Researcher: The target is a PPC domain-containing protein, with this sequence: MKKSILIVLCIAVSFLANAQSNSELYTYKQIGNKYVVSIQNHAEITKAITAFVKEQDIKAGTIVGLGAVNEATLRFFDPATKEFVDKTFSEQMEITNLTGNISQQNDKHYIHMHVTLGRNDYTALAGHLLTAKINGAAEFVIESFDGTLNRYYDEDTGLNLYDF

The starting design is an 88-residue minibinder: MLTKEEFIKLLKNRIRNFFIDTPDEDLKEDSIEFIEENADKIYKKYKGEPLDIEKLKEKFKETYDESESDAEIFINLLDRMIEYERKQ

Where do they meet?

Modeller: The site lies mostly on the target's strands. The binder's first helix rests against target Lys82, Phe84, Gln105 and Tyr153. The following loop reaches target Lys108, Tyr110 and His128, and the fourth helix runs past target Tyr153, Glu155 and Asp156. All structures and outcomes here are computed predictions, untested by experiment. Each variant is built on the best design so far, the reference, and compared with it.

Researcher: What happens with Asn17 to Asp in the binder's first helix, together with Met81 to Val in the fourth?

Modeller: The variant ranks far worse. Asn17 hydrogen-bonds to the backbone of target Lys82 and lies against Phe84, while Met81 touches target Tyr153. The variant cannot be placed reliably, so its contacts are unknown. The new charge or the shorter hydrophobic side chain could be responsible.

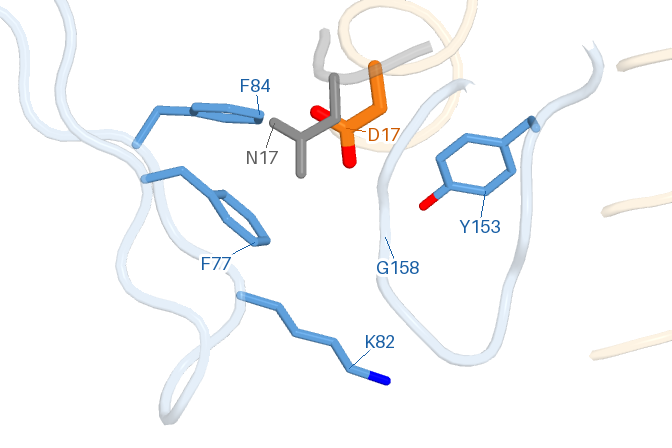
Binder Asn17 to Asp, with the old side chain gray, the new one orange, and target residues including Lys82, Phe84 and Gly158 blue. Only one of the repeated predictions is pictured each time, with dashes for its possible hydrogen bonds; the text follows the consensus of the predictions, so the two can differ.

Researcher: And Leu27 to Phe, in the second helix?

Modeller: It comes out ahead in the prediction and becomes the reference. Leucine only grazes target Lys108, whereas phenylalanine settles against it. Lysine has a long hydrocarbon stem beneath its charge, which the larger ring plausibly covers better.

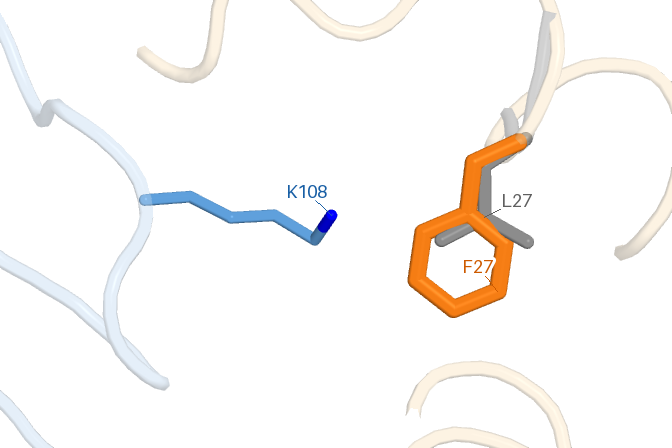
Binder Leu27 to Phe beside target Lys108.

Researcher: What about Asp21 to Met, in the loop?

Modeller: That is predicted to diminish binding greatly. Aspartate hydrogen-bonds to target Tyr110 and His128, touches Ile111 and His112, and pairs its backbone with that of Ile111. Methionine touches the same residues without those hydrogen bonds, and binder Thr22 loses contact with target Tyr110. New contacts from binder Asn13 and Arg14 apparently cannot make up for this.

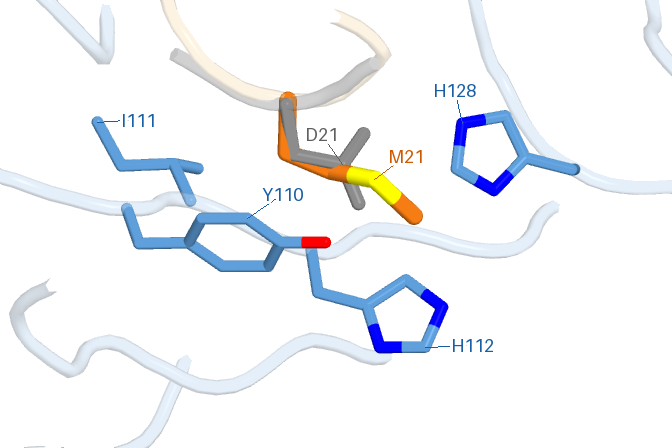
Binder Asp21 to Met among target Tyr110, Ile111, His112 and His128.

Researcher: Further along the loop, how does Asp24 to Tyr fare?

Modeller: It is a much poorer predicted binder. Asp24 forms a salt bridge with target Lys108, which a neutral tyrosine cannot do. No dependable arrangement of the complex emerges, so the lost charge pairing is only a likely explanation.

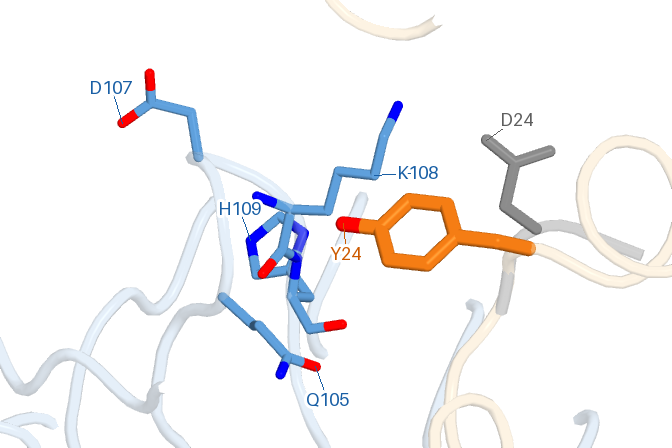
Binder Asp24 to Tyr, laid onto the earlier design's pose, near target Gln105, Asp107, Lys108 and His109.

Researcher: What does Phe18 to Asn do in the first helix?

Modeller: It falls far behind in the prediction. The phenylalanine lies against target Gln105 and Tyr153, and its backbone hydrogen-bonds to Asn160. The variant's placement is uncertain, but a small polar amide is probably a poor substitute for that broad hydrophobic surface.

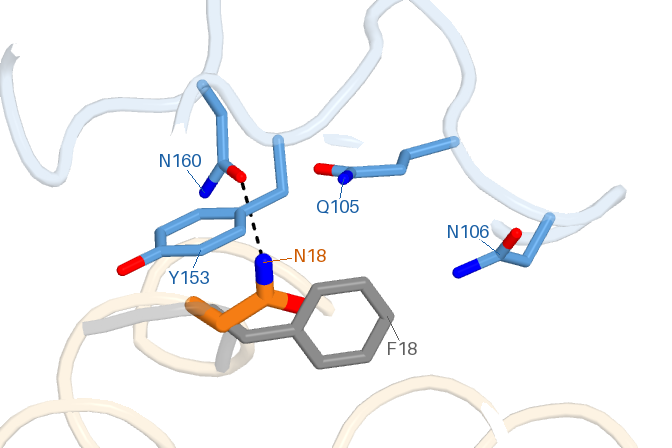
Binder Phe18 to Asn with target Gln105, Asn106, Tyr153 and Asn160.

Researcher: And Ile20 to Ala, in the same helix?

Modeller: It ranks about the same, and the reference stays. Isoleucine touches target Arg75 and Phe84, while alanine reaches only Phe84. Binder Phe18 gains a backbone hydrogen bond to target Gln105, and binder Asp21 loses packing against target Ile111 and His112. A large side chain seems unnecessary here.

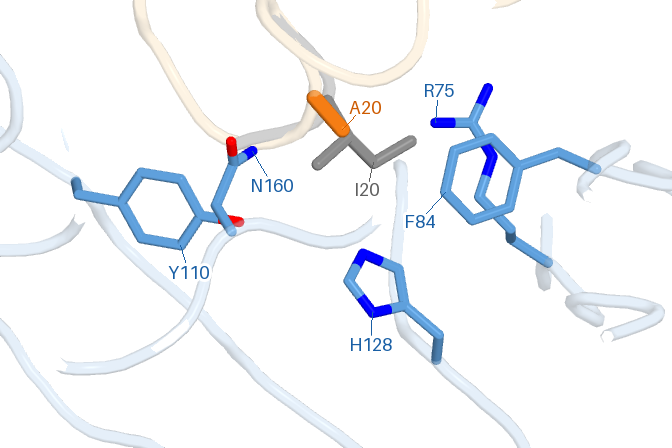
Binder Ile20 to Ala with nearby target residues including Arg75 and Phe84.

Researcher: How about Thr22 to Ile, in the loop?

Modeller: This variant is predicted to bind more tightly and takes over as the reference, with Phe27 retained. Threonine touches target Tyr110; isoleucine keeps that contact and extends to Gln105 and Lys108. Exchanging a hydroxyl for more hydrocarbon probably suits the tyrosine ring and the nonpolar stems of its neighbours.

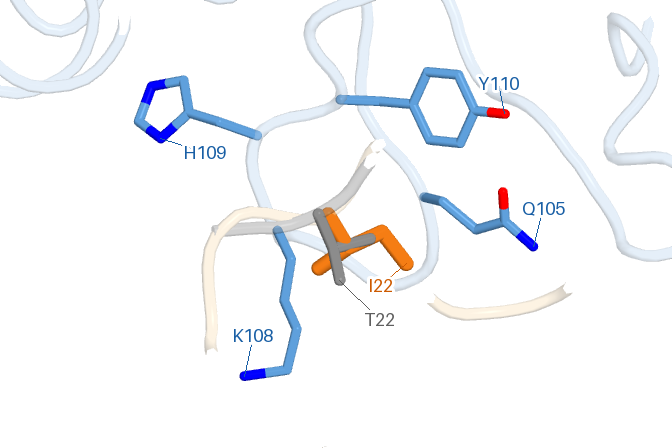
Binder Thr22 to Ile beside target Gln105, Lys108, His109 and Tyr110.

Researcher: Suppose Phe18 to Ser comes with Tyr84 to Glu, in the fourth helix.

Modeller: The pair ranks far worse, with no trustworthy binding geometry. Serine removes the ring that meets target Gln105 and Tyr153. Tyr84 lies against target Glu155 and Asp156 and hydrogen-bonds to the latter, so glutamate there could be repelled. The effects of these replacements cannot be separated.

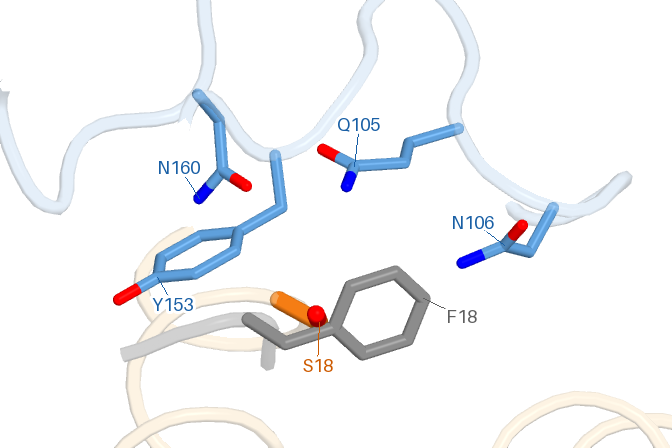
Binder Phe18 to Ser with target Gln105, Asn106, Tyr153 and Asn160.

Researcher: What is the outcome for Asp21 to Asn?

Modeller: It is predicted to bind much more weakly, and its position on the target is unresolved. Asparagine is nearly the same size as aspartate, but it is neutral and exchanges an acceptor oxygen for a donor group. This suggests that the hydrogen bonds with target Tyr110 and His128 favor a carboxylate.

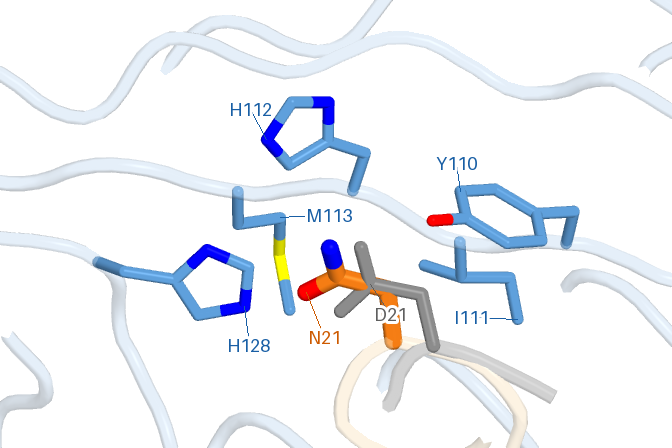
Binder Asp21 to Asn, laid onto the earlier design's pose, with target residues including Tyr110, His112 and His128.

Researcher: And Ile20 to Val together with Met81 to Ile?

Modeller: The combination ranks better, and both replacements join Phe27 and Ile22 in the reference. Val20 keeps the contact with target Phe84 and gives up Arg75. Ile81 rests on target Tyr153, as methionine does. Both positions stay hydrophobic, but the contacts do not explain the gain, and neither replacement can be credited alone.

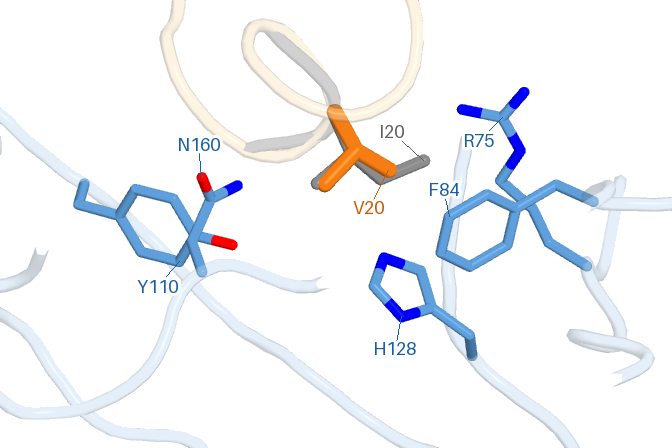
Binder Ile20 to Val with nearby target residues including Arg75 and Phe84.

Researcher: How does Asp21 to Met behave on this reference?

Modeller: It again comes out far behind in the prediction. This time methionine preserves the backbone hydrogen bond with target Ile111 and still touches the surrounding residues. The side-chain hydrogen bonds to target Tyr110 and His128 vanish in both methionine variants, making their loss the likelier cause.

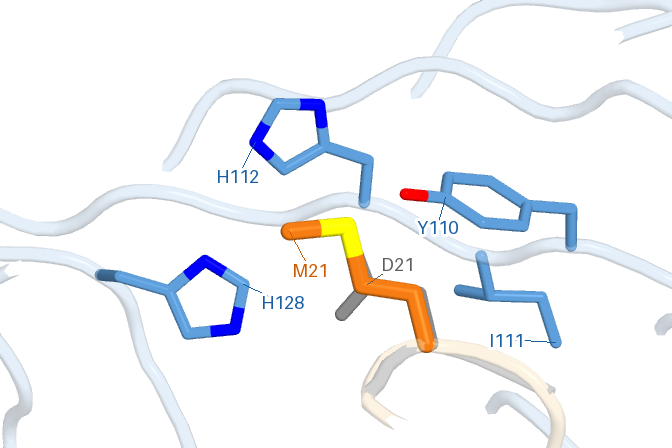
Binder Asp21 to Met with target Tyr110, Ile111, His112 and His128.

Researcher: What about Asp70 to Glu with Leu77 to Phe, both in the fourth helix?

Modeller: That gives a poorer predicted binder. Glu70 keeps the salt bridge to target Lys108 and adds packing against it, while Phe77 meets target Tyr153 as leucine does. However, binder Phe18 loses contact with target Gln105, and binder Pro23 with target Lys54. One or both larger side chains may nudge the binder out of place.

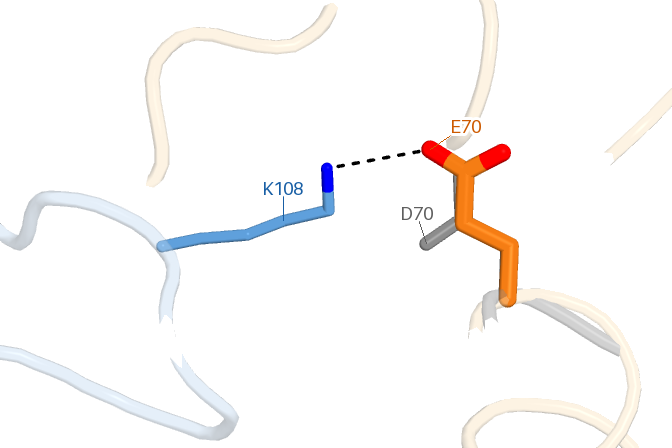
Binder Asp70 to Glu beside target Lys108.

Researcher: And Asp24 to Leu?

Modeller: It is predicted to diminish binding sharply. Leucine touches target Lys108 but cannot form the salt bridge. Despite new contacts from binder Arg14 and Phe18, binder Asn17 loses its hydrogen bonds to target Lys82 and Asn160, and binder Val20 leaves target Phe84. Taken with the tyrosine variant, this points to a need for negative charge here.

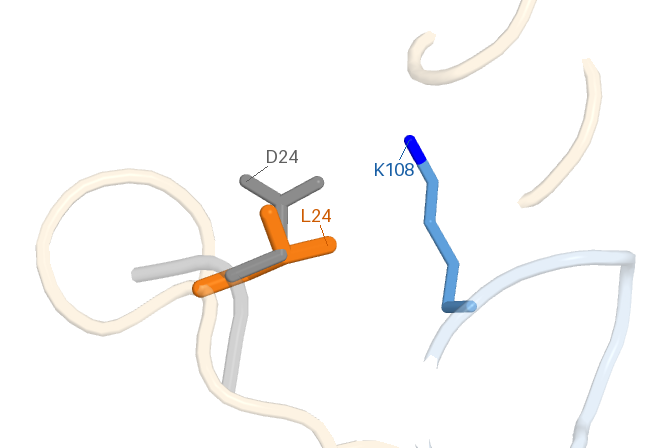
Binder Asp24 to Leu beside target Lys108.

Researcher: What happens when Asp21 to Glu accompanies Ile22 to Leu?

Modeller: The variant ranks far worse. Glu21 keeps the charge and the hydrogen bond to target His128, but loses those to Tyr110 and the Ile111 backbone. Leu22 touches only target Tyr110, giving up Gln105 and Lys108. Side-chain length and branching may both matter in this loop, though the pair does not show which costs more.

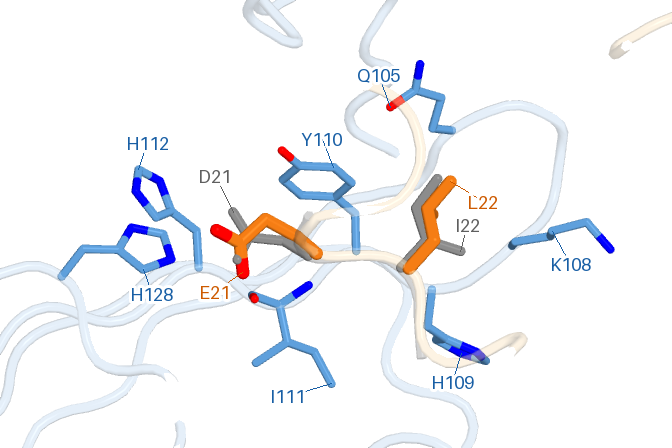
Binder Asp21 to Glu and Ile22 to Leu, with target residues including Gln105, Lys108, Tyr110, Ile111 and His128.

Researcher: How does Phe18 to Leu fare?

Modeller: It is predicted to bind far more weakly. Leucine retains the contact with target Tyr153 and the backbone hydrogen bond to Asn160, but no longer reaches Gln105. Binder Val20 picks up target Arg75. Alongside the asparagine and serine variants, this suggests that the position needs the ring's size and shape as well as its hydrophobicity.

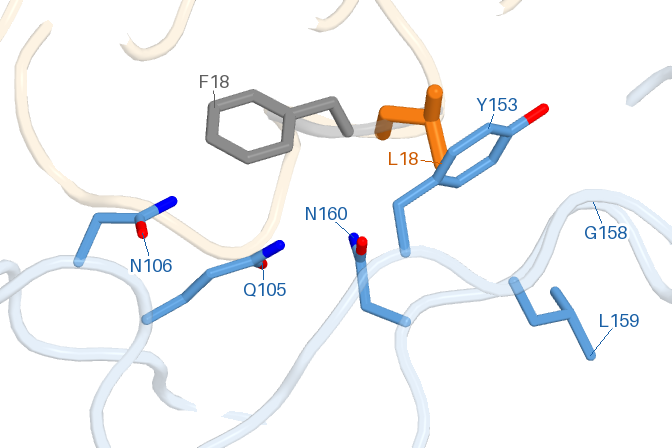
Binder Phe18 to Leu with target residues including Gln105, Tyr153 and Asn160.

Researcher: Which design is best overall?

Modeller: The one carrying Ile20 to Val, Thr22 to Ile, Leu27 to Phe and Met81 to Ile. It ranks far better than the starting design, and its interface is predicted with confidence. Its sequence is: MLTKEEFIKLLKNRIRNFFVDIPDEDFKEDSIEFIEENADKIYKKYKGEPLDIEKLKEKFKETYDESESDAEIFINLLDRIIEYERKQ

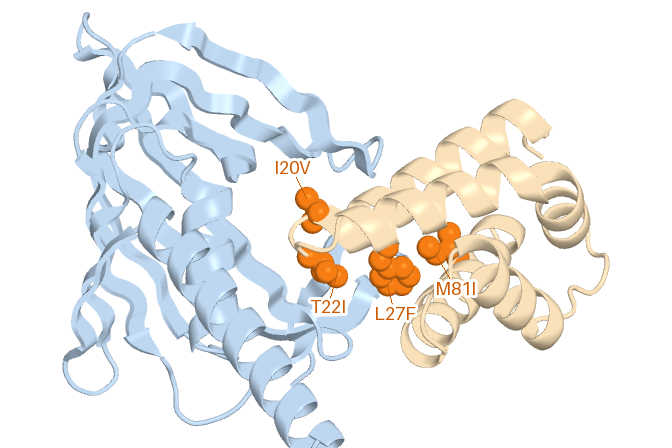
The whole final complex, with the target pale blue, the binder pale orange, and side chains that differ from the start as orange spheres.

Researcher: So what does this target want from a binder?

Modeller: The predictions favor an interface carried by binder Phe18, Asp21 and Asp24. Phe18 supplies an aromatic ring against target Gln105 and Tyr153, Asp21 a short carboxylate for target Tyr110 and His128, and Asp24 a negative charge for target Lys108. Hydrophobic packing around that lysine, from binder Ile22 and Phe27, is predicted to boost binding.

Binder position 20 tolerates a smaller nonpolar side chain against target Phe84, and Val20 is favored in combination with Ile81 against target Tyr153. On the weaker evidence of paired replacements, the predictions also favor keeping binder Asn17, Asp70, Leu77 and Tyr84.

The changes they most clearly disfavor are removing the ring at binder position 18 and neutralizing position 21 or 24. Even similar-looking replacements, such as Phe18 to Leu or Asp21 to Asn, carry a large predicted cost.